User: A tyrosine sits beside a histidine at one end of a helical site on archaeal ribonuclease P protein component 4. What suits this surface?

The target is: MGMKEKIVKKIAKERIEKLLELAEQRTRENNELSRKLAKRYVKLARDISMHYKVSIPKDKKQMICKKCNNFLIPGINCSVRIASSKKYVVYKCECGAEKHIFYK

The starting two-helix minibinder is: DDDDDDDDDDLEERFLKNMKKFNKAFNKLIEADQEEWANFEKVDKLIDRVIRSMKRPWKSIKKLEAAA

Computed backbone of the complex, before any changes:
């Protein structure tokens, strides 16, 4: 991996993080236009991630609905329940997709 | 005679130029998002510009790696 590739990937990672920060802010505003913008920001972050082959940080990646690009915030665009095993949490996106987050 | 050999300065300059375009497009998007009156259509167009500009730096890196 050359130095220029490392530089571009670092910049791409910073921009992915900025876009996801904006997506969270716009989702929390919870109005029609802001939520549409939030989805576009998530999509752009994913596009940058795929193009530059830079992973989205795990803590942010867990908050993204892959089906509709929602930045998942319980009470706004998803619901949360604990699985009976208590080993994971289920986020159910308003689009119908479910995301299982494994934690301890 | 062989201009296709492209010295490192040309490839380096091309990479920097493409990075400037990507940076400019991204900064304009962030500025539009921060305006007191956010306009969805304006931000949407700027997102498309970011998408187009982000592809060029990676292509420039591929050319530099091939020349090395």

Reply: That tyrosine is the target's Tyr52, and the site mixes hydrophobic side chains with lysines and arginines. All structures and outcomes here are computed predictions, with no binding measurements behind them. Each trial changes the baseline, the best binder so far, and its changes are dropped unless it becomes the new baseline.

User: What's M19E+I47R+P57L+E65A likely to do to binding?

Reply: Likely diminish it greatly, the model predicts. Binder Met19 rests on target Ile11, and binder Ile47 on target Arg40, Tyr41 and Leu44. Charges probably suit neither spot, and the variant finds no reliable placement.

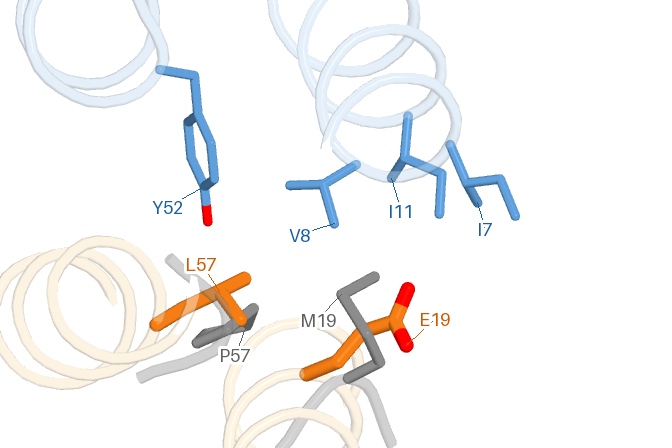
M19E and P57L near target Ile11 and Tyr52, with old side chains gray, new ones orange and target residues blue. Only one of the repeated predictions is pictured each time, with dashes for its possible hydrogen bonds; the description keeps to bonds found in a majority of the models.

User: Which way does binding move with E12R+F26E+M54F?

Reply: Sharply downward, in the prediction. Binder Glu12 pairs with target Lys4, which arginine would repel, while glutamate at 26 removes a ring lying on target Arg15, Lys18 and Leu19. No convincing complex forms.

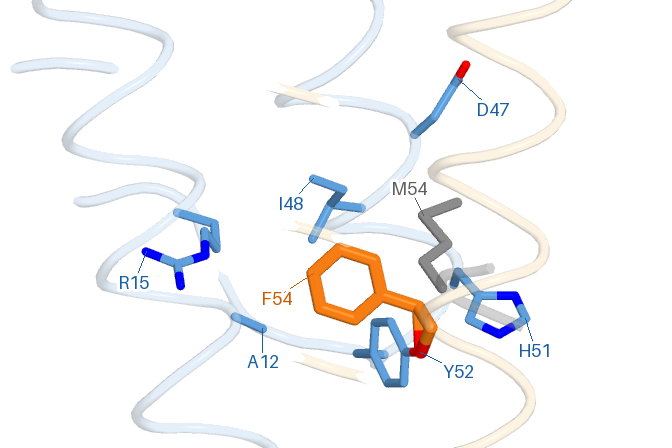
M54F near target Ile48, His51 and Tyr52.

User: Does L29K+D33E+P57E make a better binder?

Reply: No, a much worse one is predicted, with uncertain docking. Binder Asp33 forms a salt bridge with target Arg26 and a hydrogen bond with target Tyr41. Longer glutamate may misalign these, and Lys29 puts charge near target leucines.

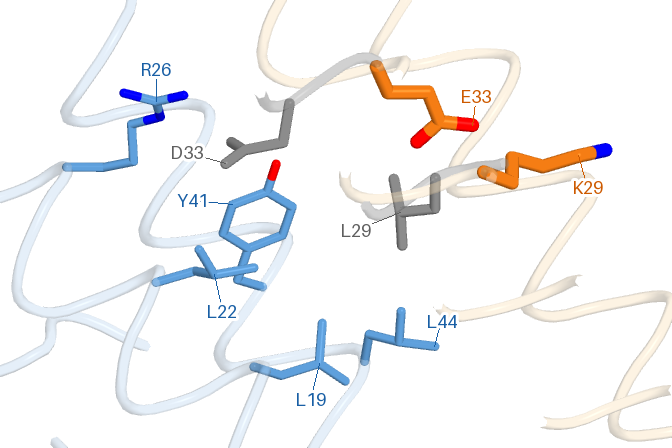
D33E and L29K near target Leu22, Arg26 and Tyr41.

User: What should L29I+D44K+I47K do?

Reply: It's expected to weaken binding severely. Binder Asp44 pairs with target Arg40. Lysines at 44 and 47 would crowd positive charge against that arginine, perhaps explaining why no clear binding mode emerges.

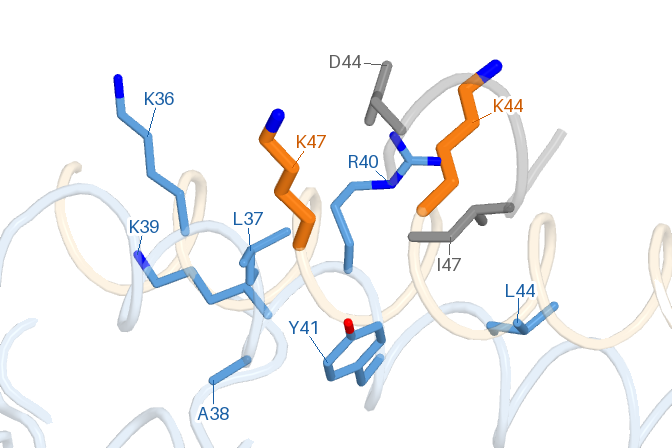
I47K and D44K, overlaid on the earlier pose, near target Arg40 and Tyr41.

User: In which direction does N23G+K55F+I61Y+E65L take binding?

Reply: Downward: predicted binding deteriorates. Glycine gives up binder Asn23's hydrogen bond to target Arg15, and Tyr61 loses the isoleucine's packing on target Lys4 and Val8. New contacts elsewhere apparently don't compensate.

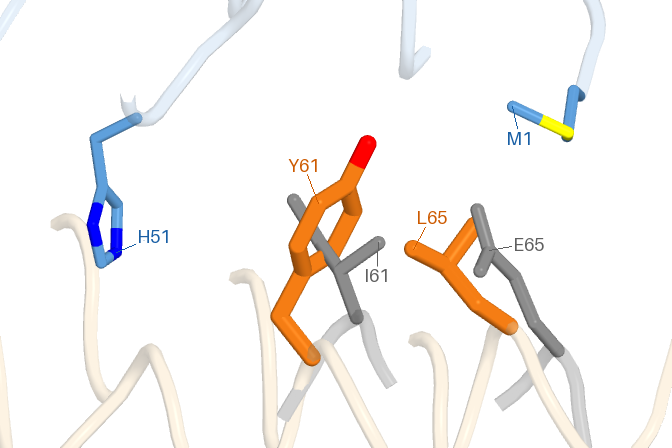
I61Y and E65L near target Met1 and His51, with the old binder overlaid on the new pose.

User: Is N23S+F26L+D33R+Q34M an improvement?

Reply: No, it's modelled as far worse, without a trustworthy placement. Arginine at 33 would face target Arg26, turning attraction into repulsion, and leucine at 26 offers less surface than the ring.

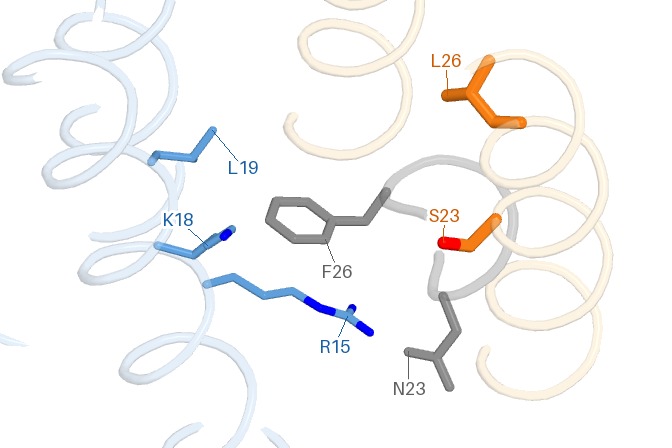
F26L and N23S, overlaid on the earlier pose, near target Arg15, Lys18 and Leu19.

User: What's the likely effect of N23F+I30F+V43A?

Reply: Much weaker binding is predicted, with the docking unresolved. Phe23 cannot hydrogen-bond to target Arg15, Phe30 may crowd target Lys18, and Ala43 shortens a side chain resting on target Leu37 and Tyr41.

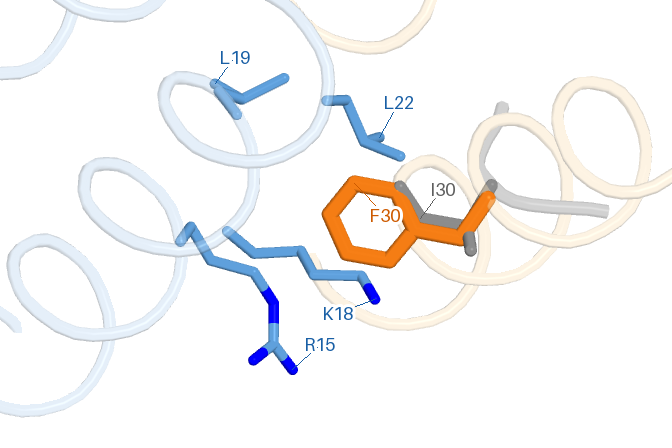
I30F near target Lys18 and Leu22.

User: Which way does binding go with F22W+I61F+E65K?

Reply: Upward: predicted binding improves, making this the new baseline. At binder position 22, tryptophan's larger ring keeps target Arg15 and Tyr52 and also reaches Ala12 and Ile48. Phe61 lies on target Lys4 and Glu5, while Lys65 touches target Met1 and removes a negative charge beside Glu5. Any of these could contribute.

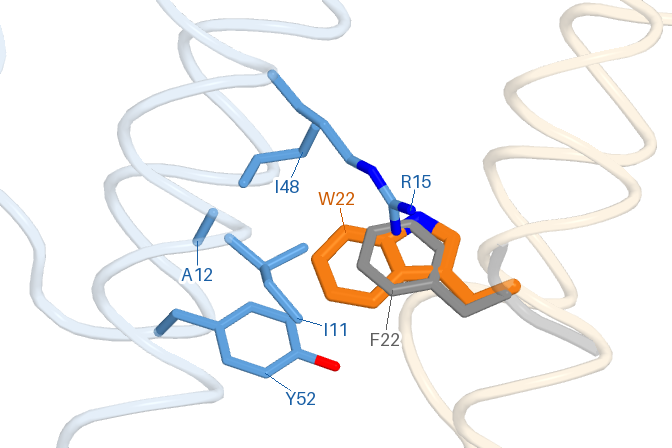
F22W near target Ala12, Arg15, Ile48 and Tyr52.

User: Does I30Q+I47V+V50F bind better?

Reply: No, far worse in the model, which cannot place it reliably. Valine shortens binder Ile47 against target Arg40 and Tyr41, and phenylalanine may be too bulky where binder Val50 meets target Leu44.

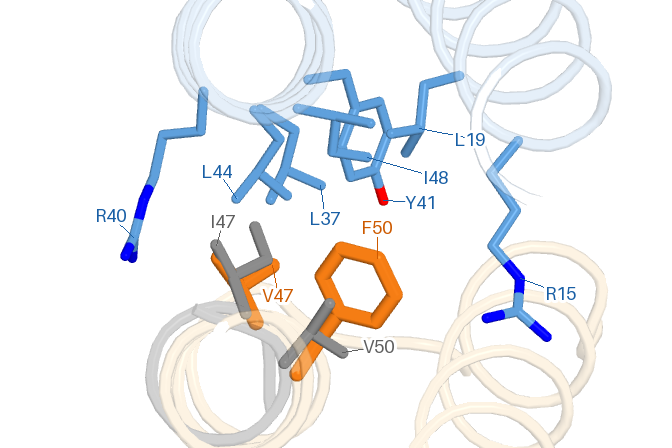
I47V and V50F near target Arg40, Tyr41 and Leu44.

User: What's L29F+D48E+L64Q likely to do?

Reply: Likely cut binding substantially, going by the prediction. Binder Phe29 adds target Leu19 and Leu22 to its Tyr41 contact, but Glu48 loses the aspartate's salt bridge with target Arg40, and Gln64 leaves target Met1 and Lys4. Those losses seem to dominate.

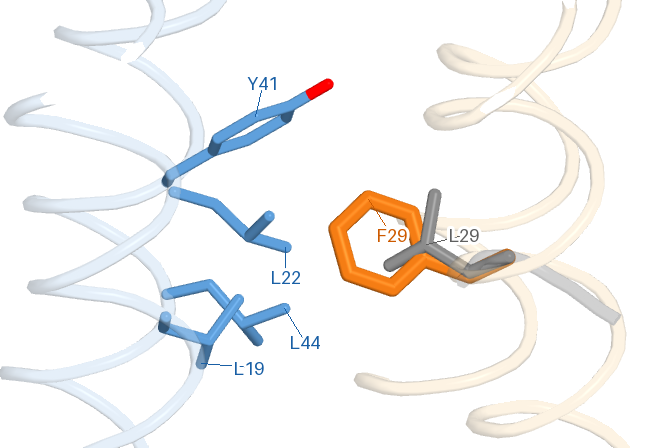
L29F near target Leu19, Leu22 and Tyr41.

User: Where does D33H+I51V+K65R send binding?

Reply: Steeply downward, as computed. Binder His33 hydrogen-bonds to target Gln25, Arg26 and Tyr41 but gives up the salt bridge, suggesting that charge matters here. Arg65 also only grazes target Met1.

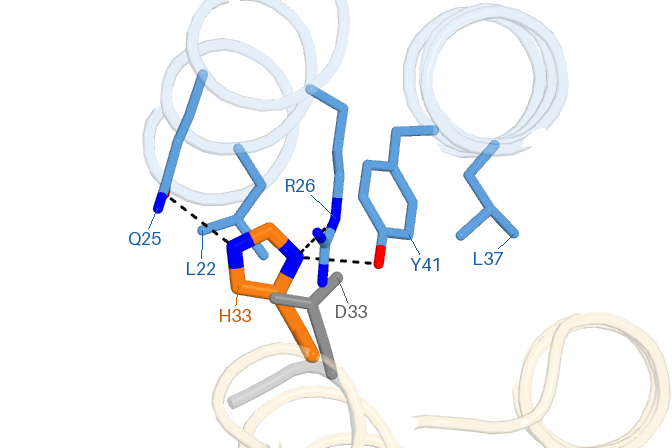
D33H near target Gln25, Arg26 and Tyr41.

User: Is F26I+I51V+L64M a better binder?

Reply: No, a much poorer one is expected, with no settled docking. Branched isoleucine may not replace binder Phe26's flat face against target Arg15, Lys18 and Leu19, though the other changes could share the blame.

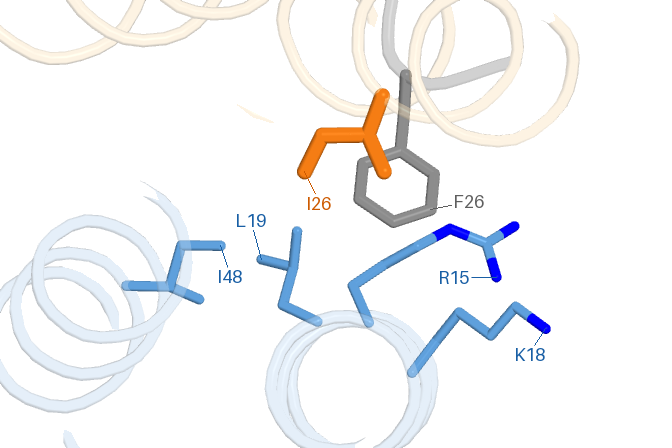
F26I near target Arg15, Lys18 and Leu19.

User: How is N23D+F26Y+D33N+D48P likely to affect binding?

Reply: It's predicted to reduce it heavily. Binder Asp23 gains a salt bridge with target Arg15, but Asn33 and Pro48 lose those with target Arg26 and Arg40. Tyr26 loses contact with target Lys18, and proline may distort the second helix.

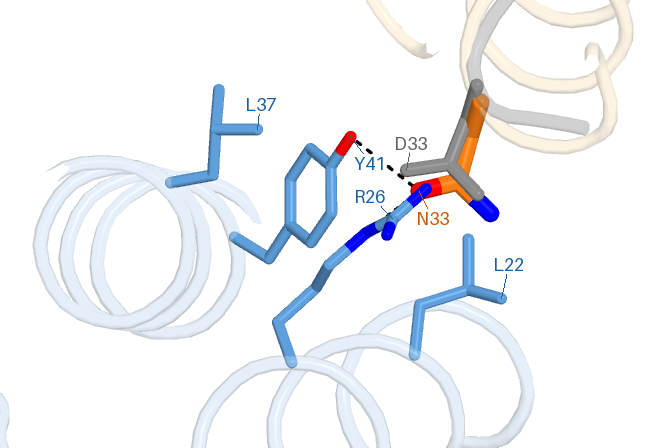
D33N near target Arg26 and Tyr41.

User: Does binding rise or fall with N23S+I30V+D44N?

Reply: It's predicted to rise, so this becomes the baseline. Binder Ser23 keeps the hydrogen bond to target Arg15, and Val30 stays on target Lys18. Asn44 trades a salt bridge for hydrogen bonding with target Arg40, which binder Asp48 also engages. These contacts don't clearly explain the gain.

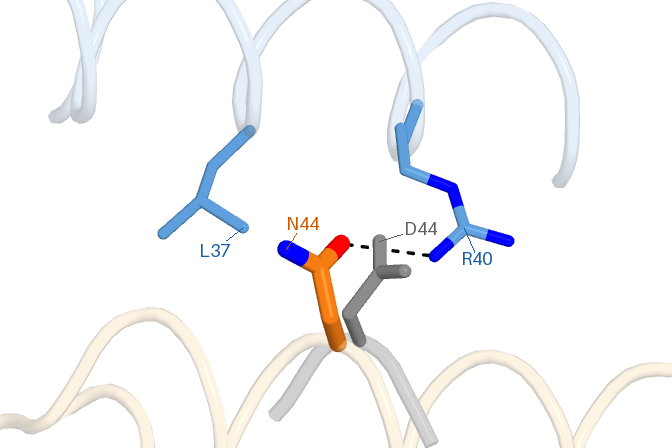
D44N near target Leu37 and Arg40.

User: Does W22F+E41K+P57V+K65E improve the binder?

Reply: No, it's predicted to be far worse. Binder Phe22 retains target Arg15 but loses Ala12, Ile48 and Tyr52, and Glu65 breaks the salt bridge that the baseline's lysine makes with target Glu5. Both reverse earlier changes, supporting their value without separating them.

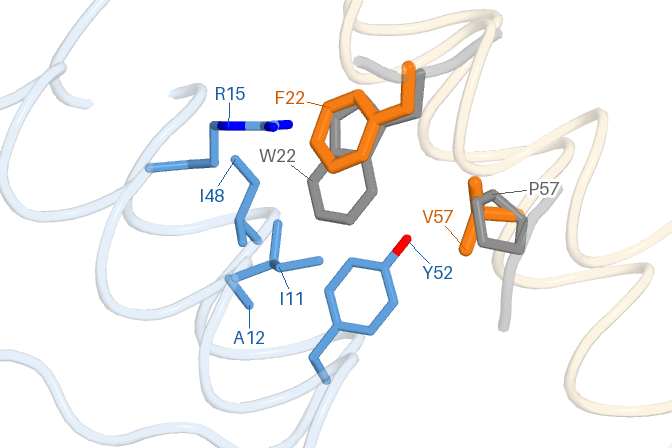
W22F and P57V near target Arg15, Ile48 and Tyr52.

User: What would L29P+F40Y+I51V+M54L do?

Reply: Likely diminish binding drastically, as modelled, leaving no credible complex. Proline may kink the binder's first helix, and branched leucine may fit poorly where flexible Met54 lies along target Asp47, Ile48 and His51.

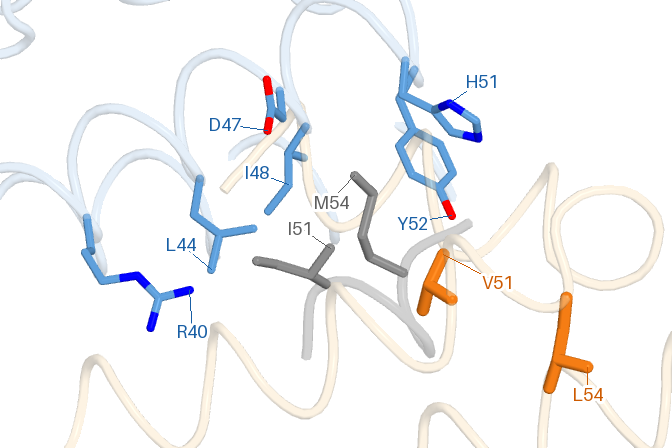
M54L and I51V, overlaid on the earlier pose, near target Leu44, Ile48 and His51.

User: Which direction does binding take with F26L+L64M+A68V?

Reply: Far downward in the prediction, with the placement in doubt. Again the binder loses its ring against target Arg15, Lys18 and Leu19, although methionine also replaces binder Leu64 beside target Met1 and Lys4.

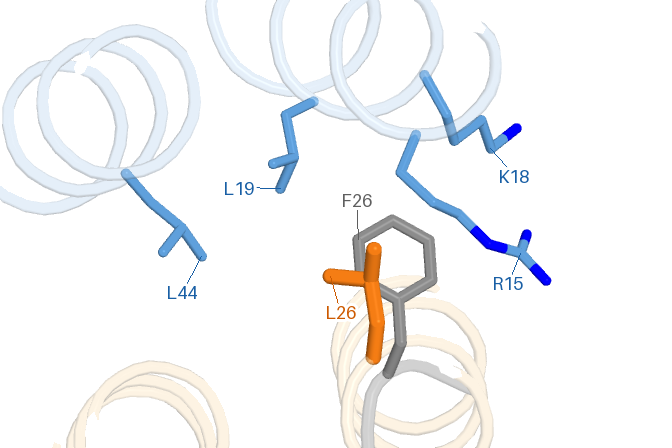
F26L near target Arg15, Lys18 and Leu19.

User: Does V43L+P57N+W58F+A68Q make it a better binder?

Reply: Yes, the model says so, and it becomes the baseline. Binder Pro57 only brushes target Tyr52, whereas asparagine hydrogen-bonds to it. Smaller Phe58 keeps target His51 and Tyr52, binder Phe61 takes over target Val8, and Leu43 stays on target Leu37. A better fit around Tyr52 is a plausible cause.

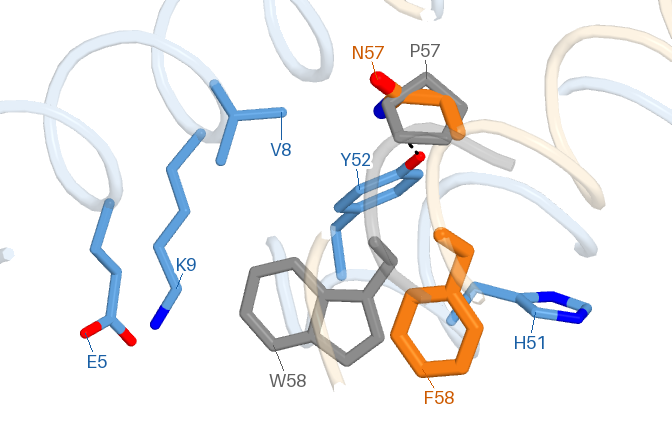
W58F and P57N near target Val8, His51 and Tyr52.

User: What's L43Y+M54K+F61K+K65Y likely to do to binding?

Reply: It's expected to lower it greatly, with no dependable docking. Lysines replace binder Met54, packed against target Ile48 and Tyr52, and binder Phe61, against target Met1 and Val8. Burying charge there is probably costly, and Tyr65 cannot form the salt bridge with target Glu5.

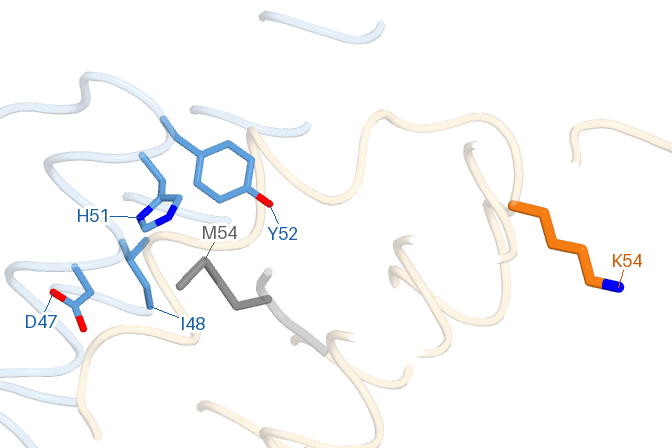
M54K, overlaid on the earlier pose, near target Asp47, Ile48, His51 and Tyr52.

User: Which design comes out best, and what does this target want?

Reply: The best carries F22W+I61F+E65K, N23S+I30V+D44N and V43L+P57N+W58F+A68Q. It is predicted to bind far better than the start, with a confidently modelled interface.

Its sequence is: DDDDDDDDDDLEERFLKNMKKWSKAFNKLVEADQEEWANFEKLNKLIDRVIRSMKRNFKSFKKLKAAQ

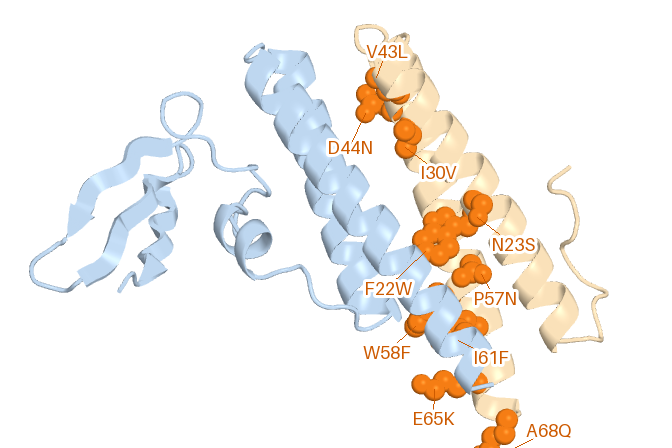
The whole final complex, with the target pale blue, the binder pale orange and side chains differing from the start as orange spheres.

Because changes come in groups, each position's role is an inference. The predictions favor surrounding target Tyr52 with the binder's large Trp22, flexible Met54, hydrogen-bonding Asn57 and aromatic Phe58. They favor phenylalanine at 26 against target Arg15, Lys18 and Leu19, with small polar Ser23 nearby. Hydrophobic binder residues at 40, 43, 47 and 50 cover the target's stretch from Leu33 to Leu44, and those at 15, 19, 61 and 64 cover Met1 to Ile11.

They also favor matched charges: binder Glu12, Asp33, Asp48 and Lys65 opposite target Lys4, Arg26, Arg40 and Glu5, respectively, while neutral asparagine serves at 44. They disfavor charges in the hydrophobic packing, positive residues facing the target's arginines, new prolines within helices, and replacements for Phe26 or Asp33.